The target was a TfoX/Sxy family protein from Myxococcaceae.

Target sequence: MPSPRPPRPGRPSRKRPSTSPTPVKAGASARGSTAGLLNLGERTSERLRAVGIPDEATLRAVGATDAYRRLKAAFPEQVSAVALYALHGALTNTHWNDFPPEVKAQMRARAEEAPPSSRRR

Starting binder: SEEDEEYTDDELDDMIYQVFYPEDPDAYAGNMSKKEIDKKAKEFVKKTKNLSPKTVKRIIKLLKKHGMPKNVIKKLKKLEEKLKKKEASQ

This is the structural model for those sequences.
Amino acid sequence: MPSPRPPRPGRPSRKRPSTSPTPVKAGASARGSTAGLLNLGERTSERLRAVGIPDEATLRAVGATDAYRRLKAAFPEQVSAVALYALHGALTNTHWNDFPPEVKAQMRARAEEAPPSSRRR
Amino acid sequence: SEEDEEYTDDELDDMIYQVFYPEDPDAYAGNMSKKEIDKKAKEFVKKTKNLSPKTVKRIIKLLKKHGMPKNVIKKLKKLEEKLKKKEASQ
Repeated sequence: MPSPRPPRPGRPSRKRPSTSPTPVKAGASARGSTAGLLNLGERTSERLRAVGIPDEATLRAVGATDAYRRLKAAFPEQVSAVALYALHGALTNTHWNDFPPEVKAQMRARAEEAPPSSRRR
Repeated sequence: SEEDEEYTDDELDDMIYQVFYPEDPDAYAGNMSKKEIDKKAKEFVKKTKNLSPKTVKRIIKLLKKHGMPKNVIKKLKKLEEKLKKKEASQ
């Protein structure tokens, strides 16, 4: 929350309305980062960068399944299957929770298989 | 080999995210006020009140991994105890 409390223009918003329009998250602070994609935020974008996926183009080339495998391998305690759904949704503009349960199960099963290049080696 | 489990850990984690972080799976407990967390914890207890005590115990482990505050953990432990008593009286 980068300085959400600058000197306010005279009247702080005290009306606990949870539906107030929030400023659009300008998550595109860096052109080509993944943080501006649906389902993906700053923490996931940082982790993707740490595993060699710094932007949307790279994420599309790698694919959601392989990106998730890298994330899970590097951050096994922080990464769950929700990240897998989030990555698929980021590439297909689908909210992570809008996938049917059977599709989520297929995504998990595919991610648990050995990747093709690993299988050959 | 999974015939004994109501839900997989991934399905349980999905439930946690649906209640606590429905819009942003990158969010975590530190991004919410204590009032918001308490409200969501009450909702989560309602969602999980019909699960087995074994499943609720697994949920408690996942909530700890998520760094949930002690009051959330305590609510789920109370639910687990209640469900154990219900199961014993079967």

All structures and binding changes described here were predicted by computation, not measured.

## Variant 1: Q18S

Q18, in the binder's first helix, lay against target N97 and hydrogen-bonded to it. The Q18S mutant was expected to bind about as avidly as its parent, the starting design, which was retained. Serine only grazed target W96 and N97, the binder shifted, and its D13 lost a hydrogen bond to target S80. The bond to N97 therefore seemed dispensable.

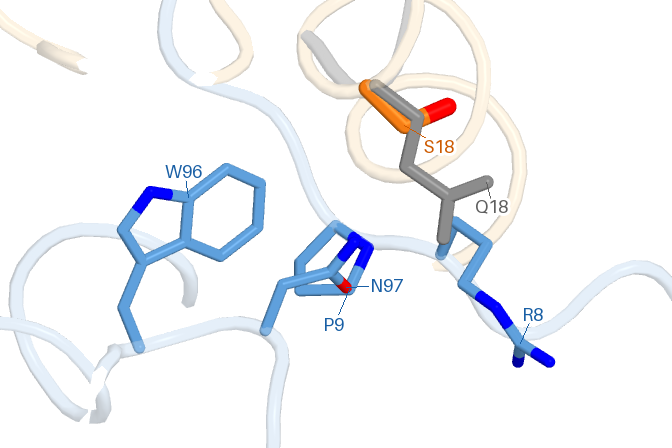
Q18S with the parent overlaid, the old side chain gray, the new one orange, and target R8, P9, W96 and N97 blue. In every panel, a dashed line is a polar contact in that particular model; some don't hold up in repeat predictions, and the text doesn't count them.

## Variant 2: Q18D

This replacement swapped the same neighbor of target N97 for an acid. With Q18D in place, predicted binding was worse than the parent's. No reliable binding geometry emerged, but since the smaller serine was tolerated, charge was a likelier cause than shortening.

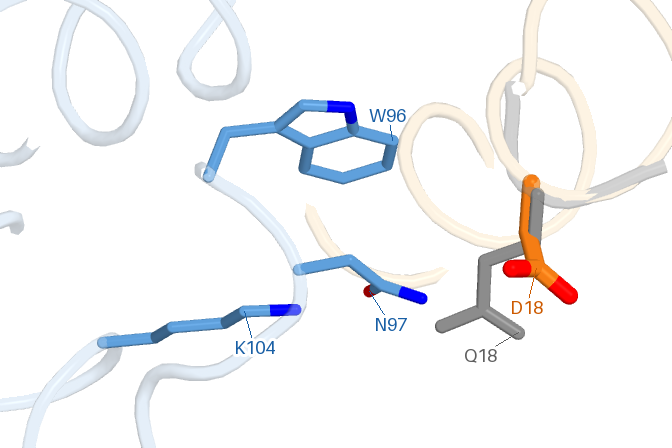
Q18D, overlaid on the parent's pose, with target W96, N97 and K104.

## Variant 3: E11R/Y28F

The binder's first-helix E11 formed a salt bridge with target R108, while its loop residue Y28 rested against target R43. For E11R/Y28F, modelled binding deteriorated. The new contacts were uncertain. Repulsion between binder R11 and target R108 was plausible, but neither replacement was tested alone.

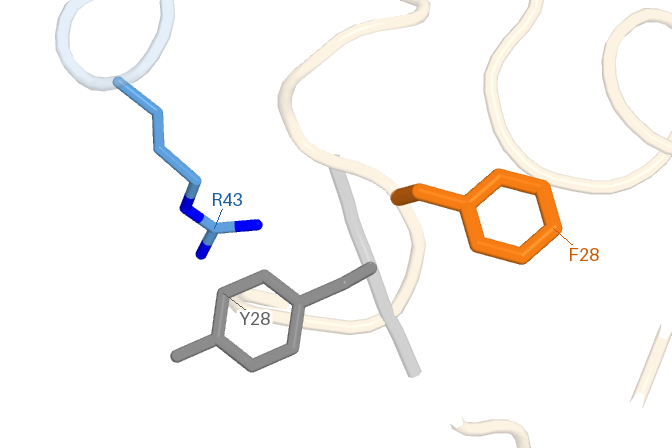
Y28F beside target R43.

## Variant 4: Y21G

Y21, in the binder's loop, only brushed target W96. The binder with Y21G was predicted to underperform the parent. It could not be placed reliably, and so faint a contact hardly explained the loss. Glycine may have made the loop too flexible.

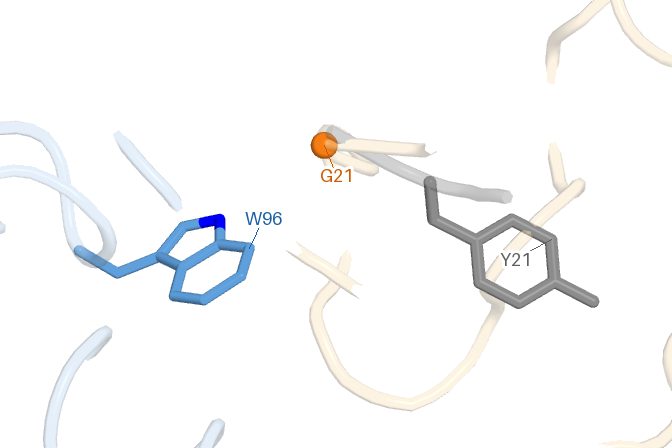
Y21G beside target W96.

## Variant 5: D10E/Q18L

In the binder's first helix, D10 touched target A81 and R108, near the like-charged E112, and Q18 bonded to target N97. Under D10E/Q18L, the computed interface became weaker. Its geometry was unresolved, and either a longer acid near E112 or a hydrophobic group beside polar N97 could have been responsible.

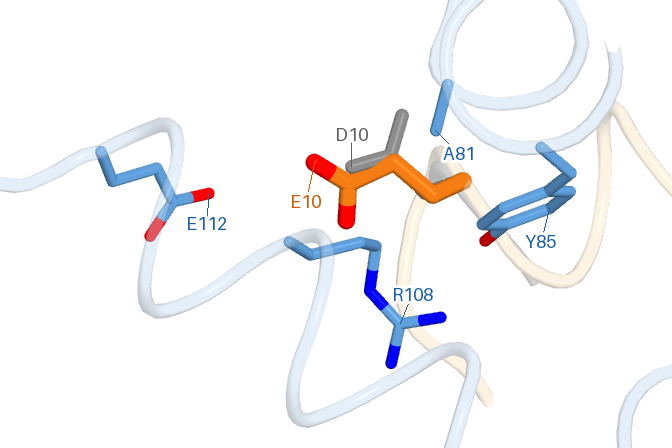
D10E, overlaid on the parent's pose, with target A81, Y85, R108 and E112.

## Variant 6: D10F/Y17L

Binder D10 sat against target A81 and R108, while Y17, two turns along, leaned on target V82 and W96. The D10F/Y17L mutant was expected to bind less avidly than the parent. Its placement was doubtful. Leucine may have covered that hydrophobic patch less well than a ring, though D10F could also have contributed.

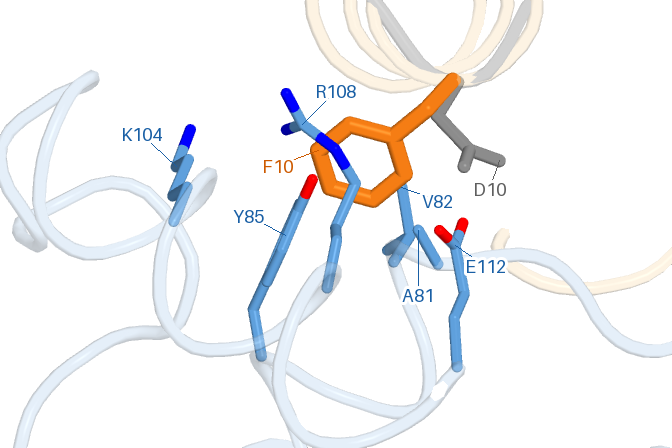
D10F, overlaid on the parent's pose, near target A81, Y85, R108 and E112.

## Variant 7: Y17R

Here only the binder's ring against target V82 and W96 was replaced. With Y17R in place, the target was predicted to be engaged worse than by the parent. No dependable contacts emerged, but a charged side chain probably suited this nonpolar surface poorly.

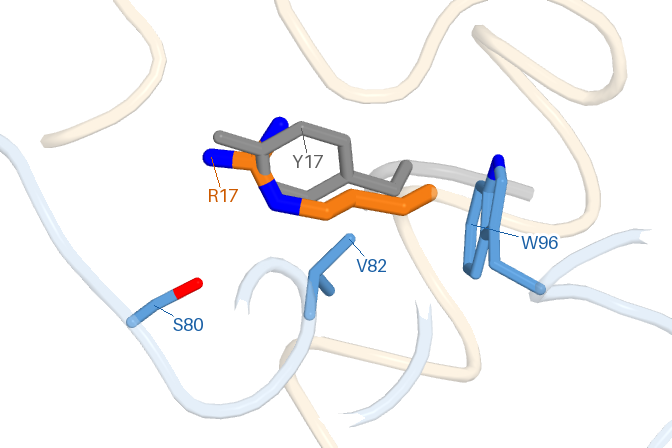
Y17R with target S80, V82 and W96.

## Variant 8: D26A

The binder's loop residue D26 nestled against target G41 and T44, hydrogen-bonding to their backbone and to the T44 side chain. For D26A, predicted binding deteriorated. The complex was poorly defined. Aspartate suits the exposed backbone NH groups where a helix begins, as one did here in the target, and alanine presumably left them without a partner.

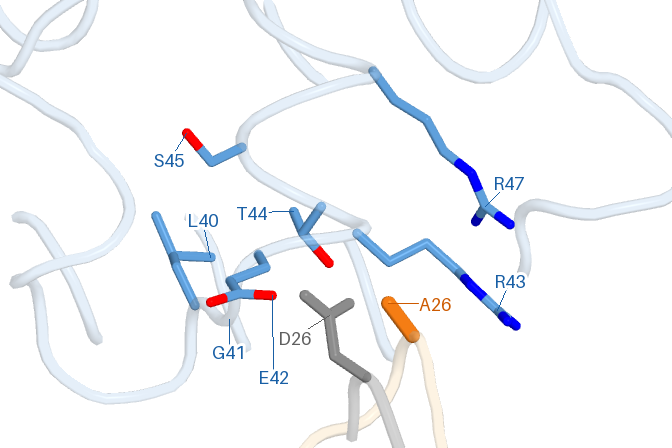
D26A with target L40 through S45 and R47.

## Variant 9: E11Y

This replacement put a neutral ring where binder E11 had paired with target R108. Under E11Y, the modelled interface became weaker. Tyrosine can stack against arginine, but no trustworthy arrangement appeared, and the lost salt bridge was the likely cost.

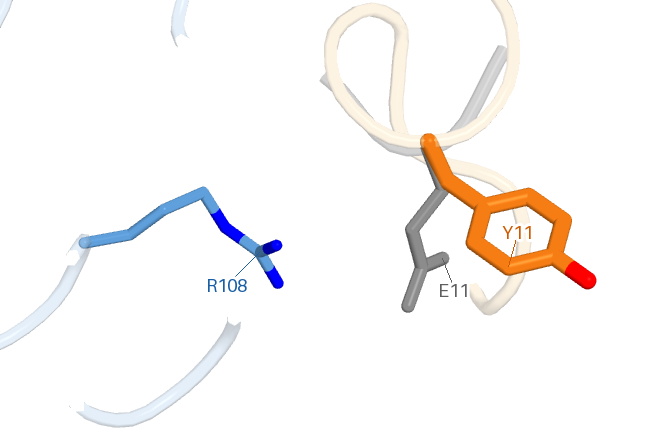
E11Y beside target R108.

## Variant 10: D13E/D24I

The binder's first-helix D13 hydrogen-bonded to target S80, whereas its loop residue D24 had no steady partner on the target. The binder with D13E/D24I was predicted to underperform the parent. Its contacts could not be assigned. The longer glutamate may have misaligned the bond, or branched isoleucine may have strained the loop.

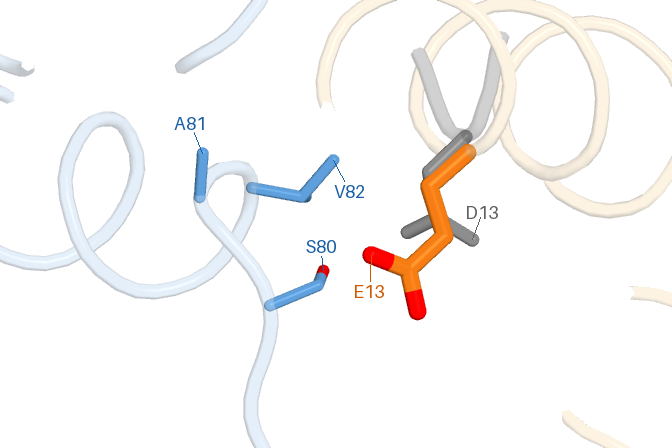
D13E, overlaid on the parent's pose, with target S80, A81 and V82.

## Variant 11: E11P

Proline replaced the binder glutamate that bridged to target R108. The E11P mutant was expected to bind less avidly than the parent. Its position on the target was unclear. Proline can distort a helix, but every replacement at this position removed the negative charge, the simplest shared explanation.

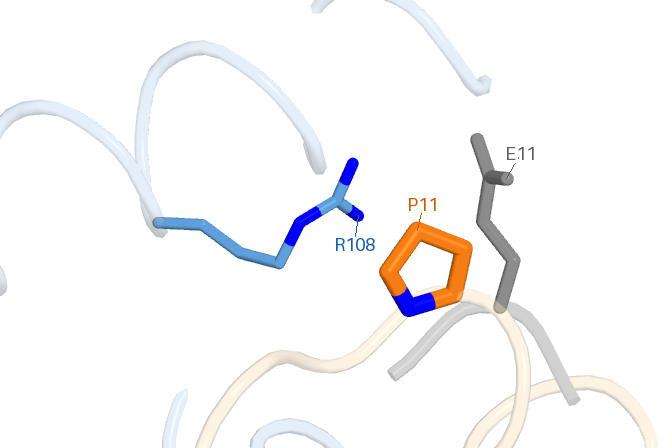
E11P, overlaid on the parent's pose, beside target R108.

## Variant 12: D14Q/E23I

The binder's first-helix D14 made a salt bridge with target K104, and its loop residue E23 skimmed target H95. With D14Q/E23I in place, computed engagement of the target was worse. The model settled on no clear arrangement. Losing the bridge seemed the likelier cause, although E23I could not be excluded.

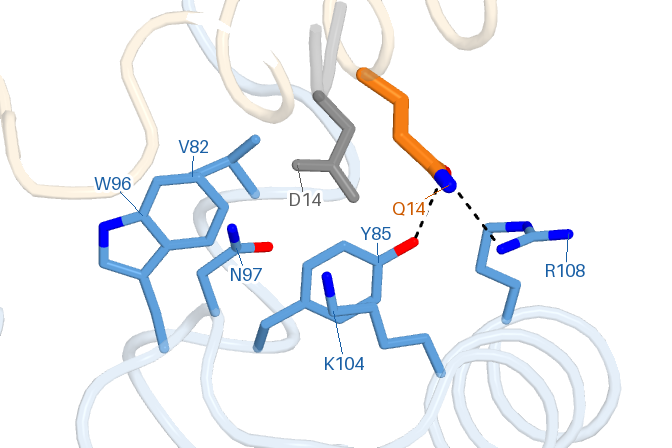
D14Q near target Y85, W96, N97, K104 and R108.

## Variant 13: D26N

Asparagine kept the shape of binder D26, the partner of target G41 and T44, without its charge. For D26N, binding was predicted to deteriorate. The new contacts were unreliable, but together with D26A this suggested that the helix end favored a carboxylate, whose charge complements the helix dipole.

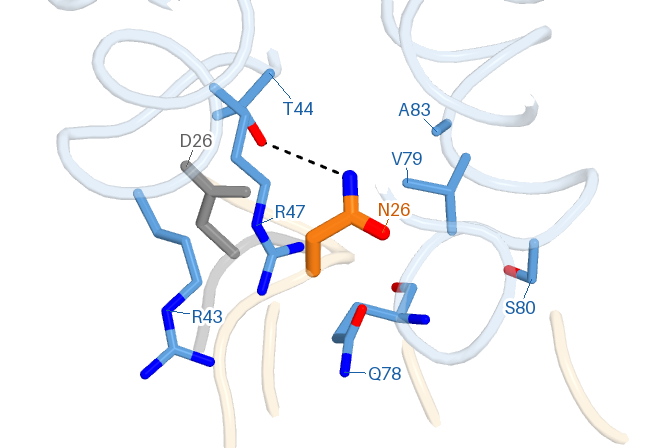
D26N near target R43, T44, R47 and Q78 through S80.

## Variant 14: P22L

The backbone at P22, in the binder's loop, hydrogen-bonded to target H95 and W96. Under P22L, the predicted interface became weaker. No convincing fit was found. Leucine has the same backbone carbonyl, so proline's contribution was probably the rigidity that held it in position.

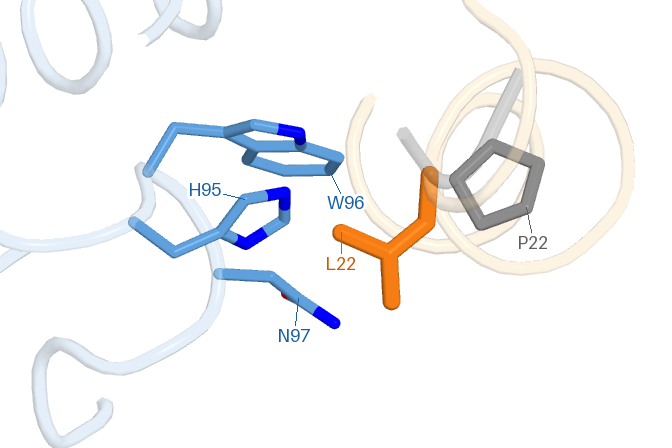
P22L, overlaid on the parent's pose, with target H95, W96 and N97.

## Variant 15: Y21W/Y28R

In the parent, still the starting design, Y21 lightly touched target W96 and Y28 lay against target R43. The binder with Y21W/Y28R was predicted to outbind the parent, and both replacements were carried forward. Binder W21 still only grazed W96, and R28 rested against R43 despite their like charges. These contacts did not explain the gain, and neither replacement could be credited alone.

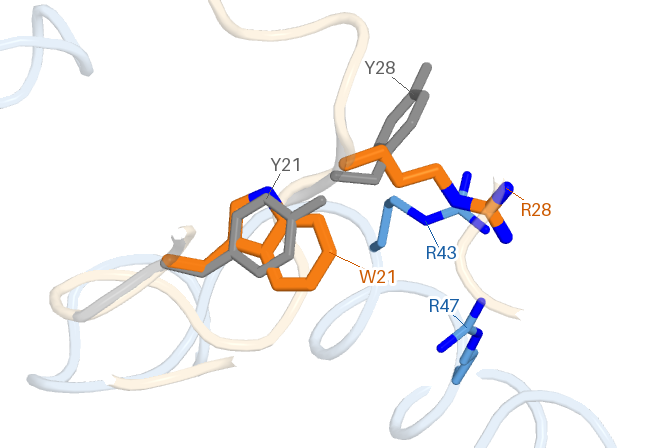
Y21W/Y28R with the parent overlaid, showing target R43 and R47.

## Variant 16: D24N

In the new parent's loop, D24 made no lasting contact with the target. The D24N mutant was expected to bind far more avidly, and the replacement was kept. Binder N24 settled against target N39 and hydrogen-bonded to the backbone of target L40. Unlike aspartate or isoleucine, asparagine has a side chain that donates hydrogen bonds, which may explain the gain.

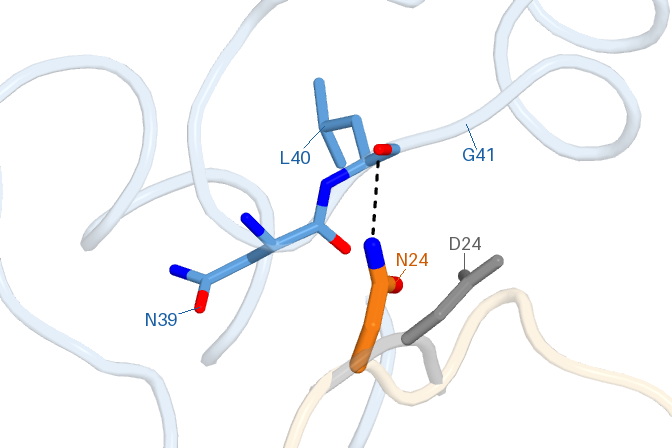
D24N with target N39, L40 and G41.

## The final design

The best design overall carried Y21W/D24N/Y28R and was predicted to bind far better than the start, with a confidently modelled interface.

Final sequence: SEEDEEYTDDELDDMIYQVFWPENPDARAGNMSKKEIDKKAKEFVKKTKNLSPKTVKRIIKLLKKHGMPKNVIKKLKKLEEKLKKKEASQ

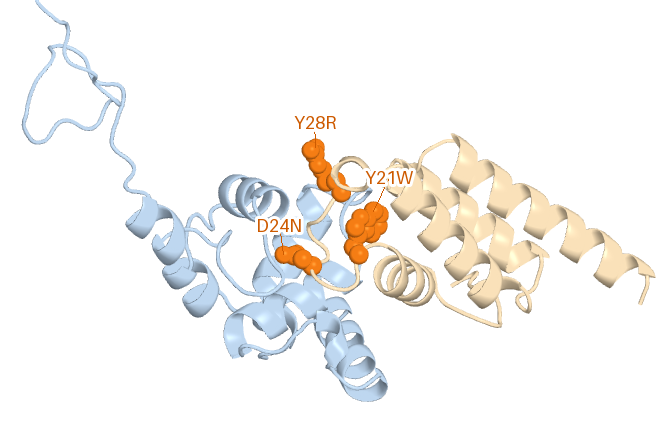
The final complex, with the target pale blue, the binder pale orange and the Y21W/D24N/Y28R side chains as orange spheres.

## What this target wants

In the binder's loop, the predictions favored asparagine at 24 against target N39 and L40, and aspartate at 26, which in the final design bonded to the target backbone from G41 through T44. Proline suited position 22, beside target H95 and W96. Binder W21 and R28 were favored as a pair, for unclear reasons.

Along the first helix, they favored an acid at 11 for target R108 and an aromatic ring at 17 for target V82 and W96. Aspartates at 10, 13 and 14, meeting target A81, S80 and K104 respectively, also seemed worth keeping, though they were changed only in double replacements. Position 18 accepted neutral, polar glutamine or serine. Binder P25, against target N39, V82 and W96, and binder K65, bridging to target E77, were never varied.

The predictions argued against removing the charge at binder position 11 or 26, and against arginine at 17, aspartate at 18, glycine at 21 or leucine at 22.